Nanobody variants against a bacterial methyltransferase DNA-binding domain protein

The target was a bacterial methylated-DNA-[protein]-cysteine S-methyltransferase DNA binding domain-containing protein.

Target sequence: MSTSFFQRVKHIIKRIPKGKVATYGQIAELAGNHRAARQVAWILHSSSEKQSLPWHRVVNSQGEISLKPNHGYEVQKALLKKESIELDEDGHIDLNQYLWKPSMSKWHTEL

Starting nanobody, numbered sequentially along the chain: DVQLVESGGGLVQAGGSLRLSCAASGFTFSQSIMYWGRQAPGKGREWVSGIDGGGGVAAYASSVKGRFTISRDNAKNTLYLQMNNLKPEDTALYYCAKNKNGLGLKGGGDDDLYWGQGTQVTVSS

The predicted pose of the binder on its target:
Amino acid sequence: MSTSFFQRVKHIIKRIPKGKVATYGQIAELAGNHRAARQVAWILHSSSEKQSLPWHRVVNSQGEISLKPNHGYEVQKALLKKESIELDEDGHIDLNQYLWKPSMSKWHTEL
Amino acid sequence: DVQLVESGGGLVQAGGSLRLSCAASGFTFSQSIMYWGRQAPGKGREWVSGIDGGGGVAAYASSVKGRFTISRDNAKNTLYLQMNNLKPEDTALYYCAKNKNGLGLKGGGDDDLYWGQGTQVTVSS
Repeated sequence: MSTSFFQRVKHIIKRIPKGKVATYGQIAELAGNHRAARQVAWILHSSSEKQSLPWHRVVNSQGEISLKPNHGYEVQKALLKKESIELDEDGHIDLNQYLWKPSMSKWHTEL
Repeated sequence: DVQLVESGGGLVQAGGSLRLSCAASGFTFSQSIMYWGRQAPGKGREWVSGIDGGGGVAAYASSVKGRFTISRDNAKNTLYLQMNNLKPEDTALYYCAKNKNGLGLKGGGDDDLYWGQGTQVTVSS
């Protein structure tokens, strides 16, 4: 059975460890299309409520929350804080410390 | 059809307490971020609080932090707002809300909310 890009993206997001984050571009690359970060954002934000995805662990390439204030930003920040991931006063997460570093060979075997 | 029906509003003296309820239907409640907002007459909507789908974390506007508590009962598809130490400036129409389509991305076209008709809270001095 072939695995669609949509299914690969959701599978990758489900595996982001507690206490780590991934970027939209990183997930796109892991799913086989490094140019598809906007599609990853669309998949995540249209699917998260139906699939119980750890959407709060996904941020942009600057380490920022992409959800709008009053439309999810504050809840995502609180979820990250519960996992001991703090945003600085400018709203950035230190990706050097918190970026997830999955093994590519493991993901190719499972995809 | 998404339906959000608030209740529990009323007239209360300053320093008093109220508990608001929001009965939700037409979507998977347990997987949705839920919000409380309020609108005083002649003013725009003000975000009050939000809670994740599992109920594990909450966030609050600075004006209500420490006085209001958001919670949910996913078995009853009901959202709550416990309001303590009420002040006259808390007088408003209170409504619960959810994002119409998924999560609220910056710059996306998916930023409207479903919200209910609201329940009036009036705090007298």

All structures and binding effects here were computed rather than measured, and the predictions may be mistaken.

The first candidate, V57I in CDR2, behaved in the prediction as a severely compromised binder. The binder's Val57 had rested against target Ala78, Leu79 and Lys82, along a helix, but with isoleucine no reliable complex emerged. The site may have had too little room for an extra carbon. The starting design remained the incumbent, the best design so far.

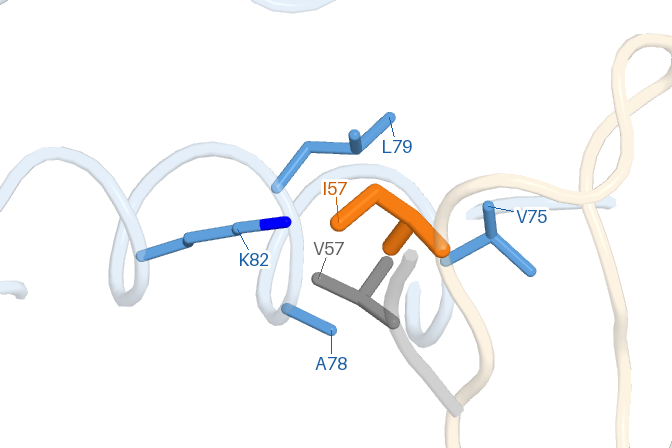
V57I beside target Val75, Ala78, Leu79 and Lys82, with the old side chain gray, the new one orange and target residues blue. In every panel, a dashed line is a polar contact in that particular model; some don't hold up in repeat predictions, and the text doesn't count them.

For L113N in CDR3, the predicted verdict was much worse binding, and the mutation was dropped. The binder's Leu113 had lain against target His71, whereas the asparagine variant could not be placed with confidence. A small polar amide was probably a poor substitute for leucine's nonpolar surface against the histidine.

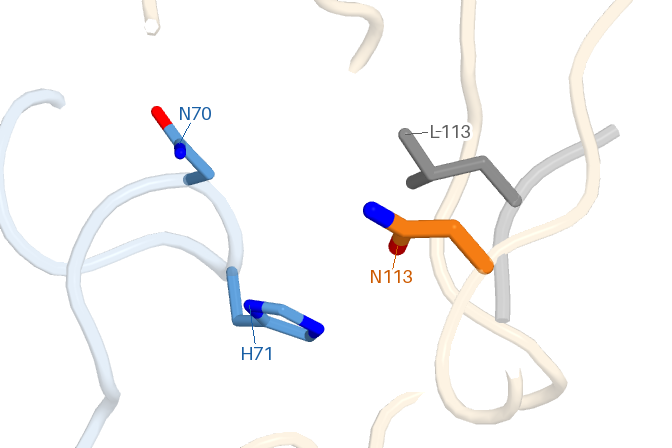
L113N with target Asn70 and His71.

Set against the incumbent, A58W in CDR2 fell far short in modelled binding. The binder's Ala58 had only grazed target Ala78, and the variant gave no dependable binding arrangement. So slight a contact did not explain the loss, though the bulky indole may have disturbed the nanobody around neighbouring Val57.

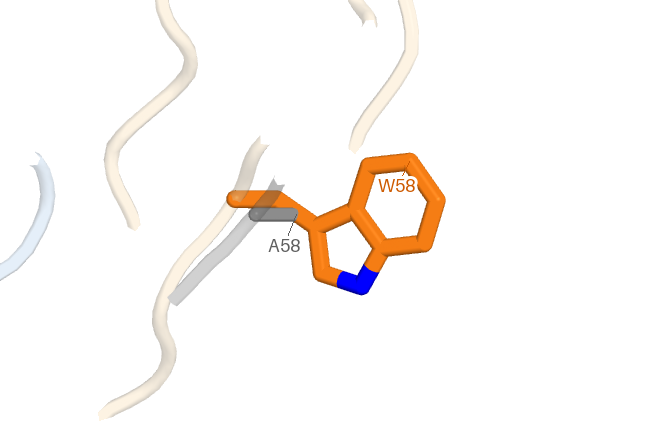
A58W, with no target residue close enough to be drawn.

D52L in CDR2 was predicted to strongly disfavor complex formation. The binder's Asp52 had sat against target Leu79, and its replacement left the complex uncertain. Leucine would seem a natural partner for another leucine, so aspartate's compact, polar side chain may have mattered for the shape of the loop.

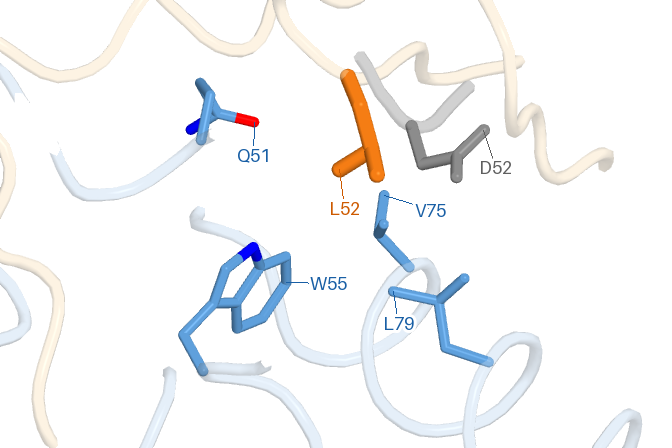
D52L among target Gln51, Trp55, Val75 and Leu79.

The Q31T variant's computed binding outperformed the incumbent's, and this CDR1 mutation was carried forward. The binder's Gln31 had touched target Glu49 and Lys50 and hydrogen-bonded to the Lys50 backbone. Thr31 stayed against Glu49 and bonded to that residue's backbone instead. Elsewhere, binder Lys98 gained a salt bridge to target Glu49, and binder Leu103 reached target Ser48. The shorter side chain plausibly let CDR1 and CDR3 settle together against this helix.

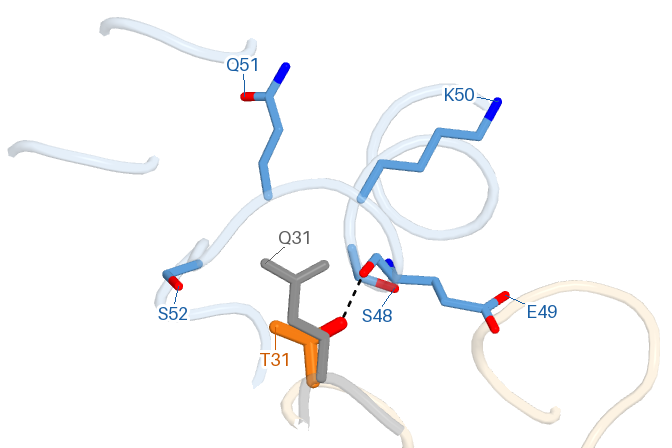
Q31T alongside target residues Ser48 through Ser52.

Candidate G56T, made on the Q31T design, was modelled as an improved binder and became the incumbent. In CDR2, Gly56 had brushed target Lys82, while Thr56 lightly touched Leu79 as well. These faint contacts hardly accounted for the gain. Threonine allows fewer backbone conformations than glycine and may have steadied the loop.

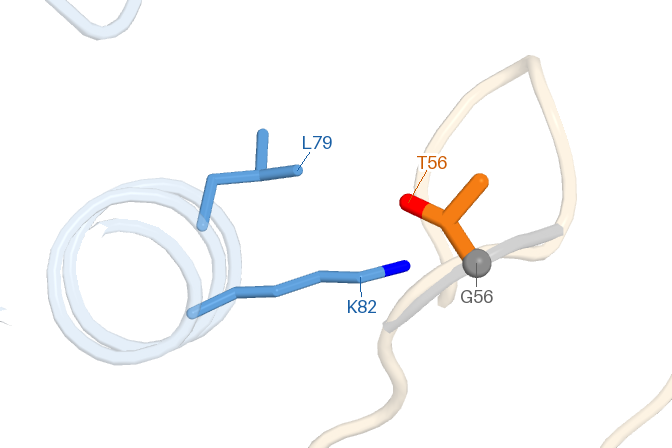
G56T near target Leu79 and Lys82.

With K106R in CDR3, predicted binding held about steady, and the mutation was not kept. In the incumbent, binder Lys106 had been close to target Arg38, another positive charge, while Arg106 made no consistent target contact. The exchange preserved the charge and apparently offered no useful new pairing.

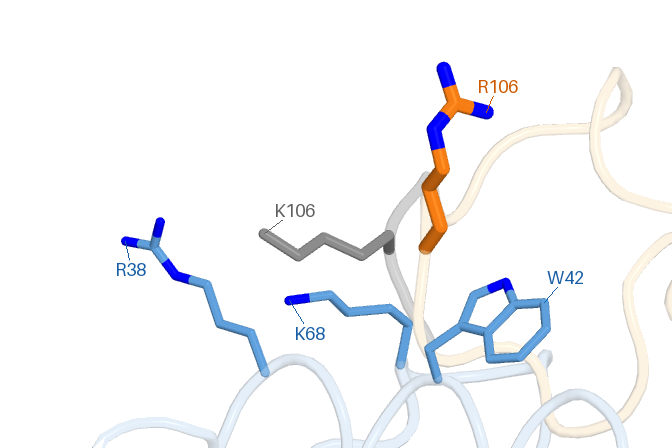
K106R with target Arg38, Trp42 and Lys68.

Compared with the incumbent, N101Y in CDR3 was roughly a match in computed binding and was set aside. Both Asn101 and Tyr101 leaned on target His45 and hydrogen-bonded to it through their own backbone. Such a bond needs no particular side chain, which probably explained the tolerance.

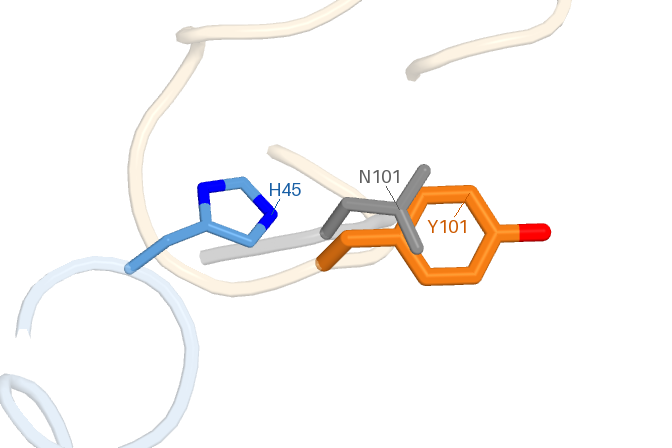
N101Y next to target His45.

G107F in CDR3 was expected to leave complex formation largely unaffected, so the glycine stayed. The binder's Gly107 had skimmed target Lys68, whereas Phe107 lay against target Ala41. Any benefit from the new nonpolar contact may have been offset by the cost of accommodating a ring in a flexible loop.

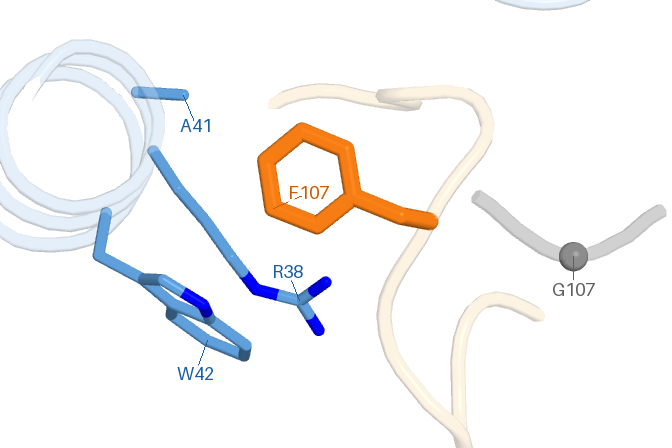
G107F with target Arg38, Ala41 and Trp42, the old binder laid onto the new pose.

The N99D variant's predicted binding fell far below the incumbent's. In CDR3, Asn99 had hydrogen-bonded to the backbone of target His71, and with aspartate no trustworthy complex was obtained. Asparagine can donate a hydrogen bond to a backbone carbonyl and charged aspartate cannot, a possible reason why so similar a shape did not suffice.

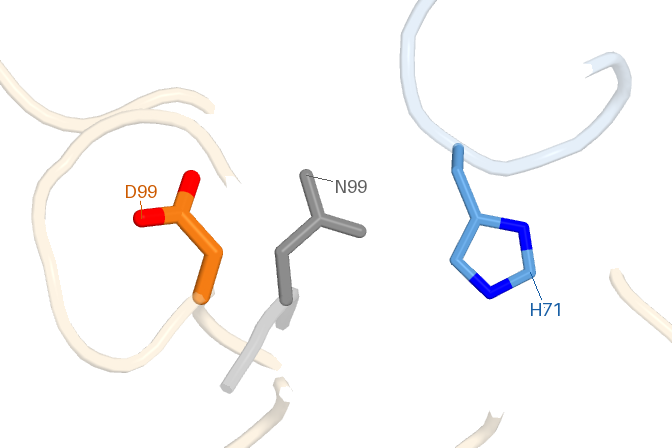
N99D beside target His71.

Candidate D52Y came out of the modelling as a greatly weakened binder. Where binder Asp52 had met target Leu79, the tyrosine variant had no convincing placement. Together with D52L, this suggested that larger, more hydrophobic side chains did not suit the position, although size could not be separated from loss of charge.

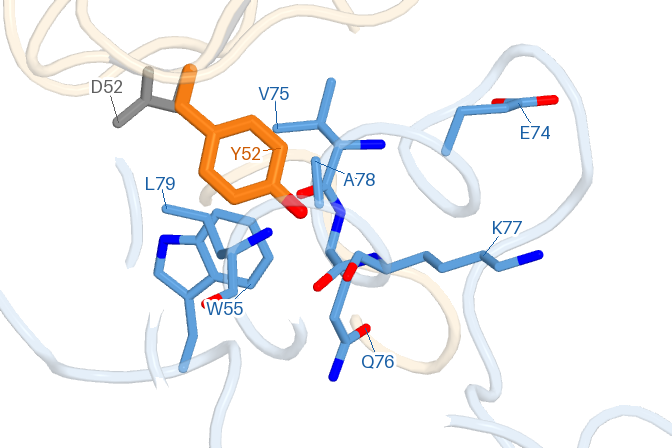
D52Y laid onto the earlier design's pose, with target Trp55 and Glu74 through Leu79.

The computed verdict on Y35P in CDR1 was sharply worsened binding. The binder's Tyr35 had pressed against target His71 and hydrogen-bonded to the backbones of His71 and Gly72, but Pro35 scarcely reached target Asn70. Binder Thr31 also lost its hold on target Glu49, as did binder Asp52 on target Leu79. New contacts from binder Ile33, Asn99 and Leu103 to target Gly72, His71 and Trp42, respectively, did not compensate. Proline lacks tyrosine's reach and hydroxyl, and may also have distorted the strand.

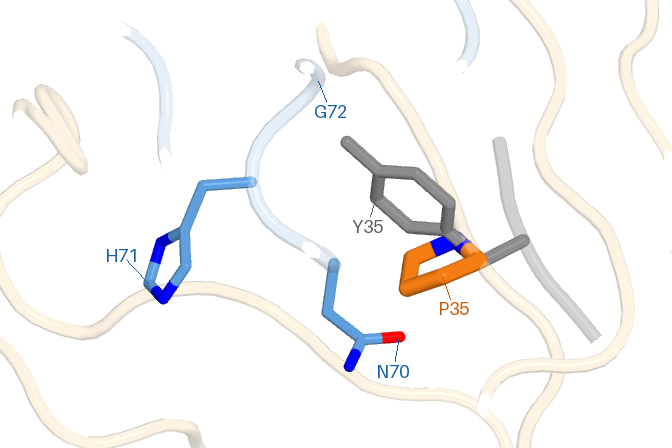
Y35P with target Asn70, His71 and Gly72.

Against the incumbent, V57T underperformed in predicted binding and was discarded. Like valine, binder Thr57 contacted target Ala78 and Leu79, but it hydrogen-bonded to Lys82 in place of packing against it. The bond apparently did not repay the loss of nonpolar surface. Taken with the larger setback from isoleucine, this implied that both valine's size and its hydrophobicity mattered.

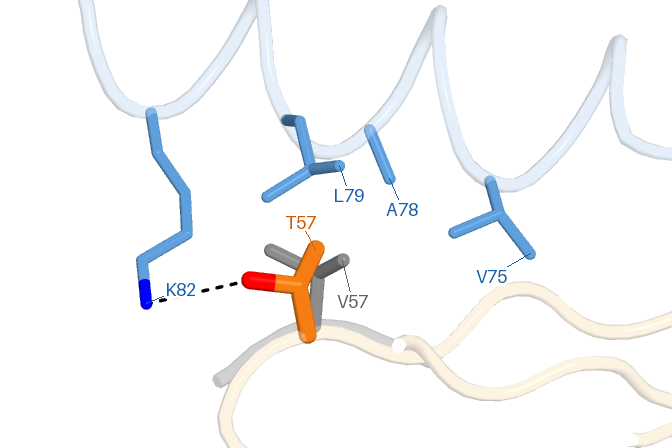
V57T beside target Val75, Ala78, Leu79 and Lys82.

L105F in CDR3 was predicted to make little difference to complex formation and was not adopted. The binder's Leu105 had spanned target Ala41, His45, Ser66 and Leu67, while Phe105 retained only Ala41 and His45. The ring's broader surface against the helix may have made up for the lost loop contacts.

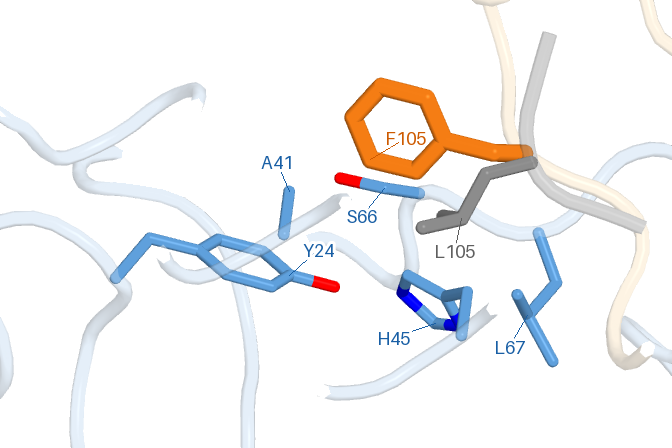
L105F among target Tyr24, Ala41, His45, Ser66 and Leu67.

The G109P variant's modelled binding surpassed the incumbent's, and this CDR3 mutation joined Q31T and G56T. The backbone of binder Gly109 had hydrogen-bonded to target His71, whereas that of Pro109 bonded to target Lys68. Binder Leu103 also gained packing against target His45, and binder Lys106 against target Leu67. Proline probably stiffened this glycine-rich stretch in a shape that suited the target.

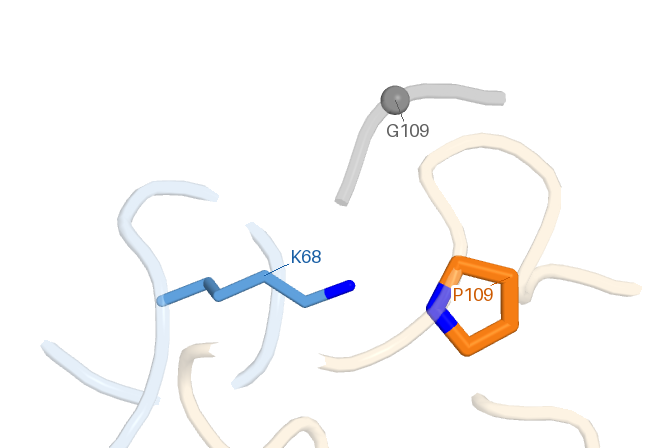
G109P with target Lys68, the old binder laid onto the new pose.

Candidate L105N behaved in the prediction as a poorer binder than the new incumbent and was dropped. In that incumbent, Leu105 had nestled against target Ala41, His45 and Ser66. Asn105 made only glancing contact with these residues and with Leu67 and Lys68. Binder Leu103 lost its packing against target His45 and Leu67, and binder Gly104 lost its backbone hydrogen bond to target Lys68. Since phenylalanine had been tolerated, position 105 seemed to need hydrophobic bulk to keep the surrounding loop seated.

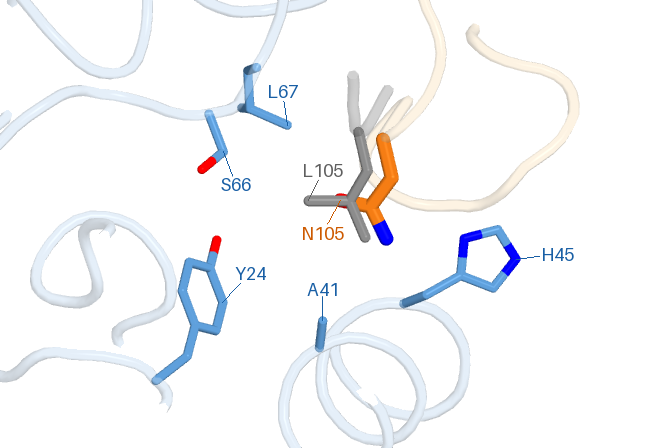
L105N among target Tyr24, Ala41, His45, Ser66 and Leu67.

The best design overall carried Q31T, G56T and G109P. Its predicted binding was far better than the starting nanobody's, and its interface was modelled with confidence.

Final sequence: DVQLVESGGGLVQAGGSLRLSCAASGFTFSTSIMYWGRQAPGKGREWVSGIDGGGTVAAYASSVKGRFTISRDNAKNTLYLQMNNLKPEDTALYYCAKNKNGLGLKGGPDDDLYWGQGTQVTVSS

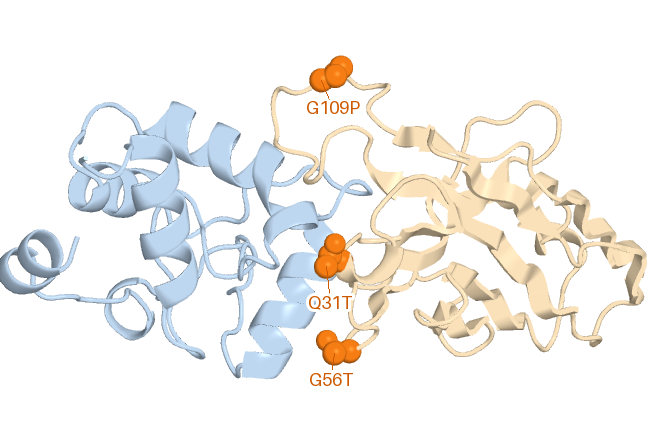
The whole final complex, with the target pale blue, the binder pale orange and the side chains changed by Q31T, G56T and G109P as orange spheres.

Overall, the predictions favored a binder that gripped the target loop from Ser66 to Gly72 through hydrogen bonds, many of them to its backbone. On the binder, this meant tyrosine at 35, a neutral amide at Asn99 and the backbones of Gly104, Lys106 and Pro109, with nonpolar Leu113 against target His71. At target Glu49, they preferred binder Thr31 to glutamine, accompanied in the final model by a hydrogen bond from binder Ser32 and a salt bridge from binder Lys98.

Around those bonds, the predictions favored well-fitted nonpolar packing: valine at binder position 57 against target Ala78, Leu79 and Lys82, and leucine or phenylalanine at 105 against target Ala41 and His45. Binder Ile33 and Leu103 met target Trp55, and framework Trp47 and CDR2 Ala59 met target Glu74, though these positions were not varied. Threonine at binder position 56 and proline at 109 were preferred to glycine, while larger side chains at 101, 106 and 107 brought no clear gain. The binder changes to avoid, on these predictions, were small polar residues at 105 or 113, added bulk or polarity at 57, large hydrophobic residues at 52 or 58, a negative charge at 99 and proline at 35.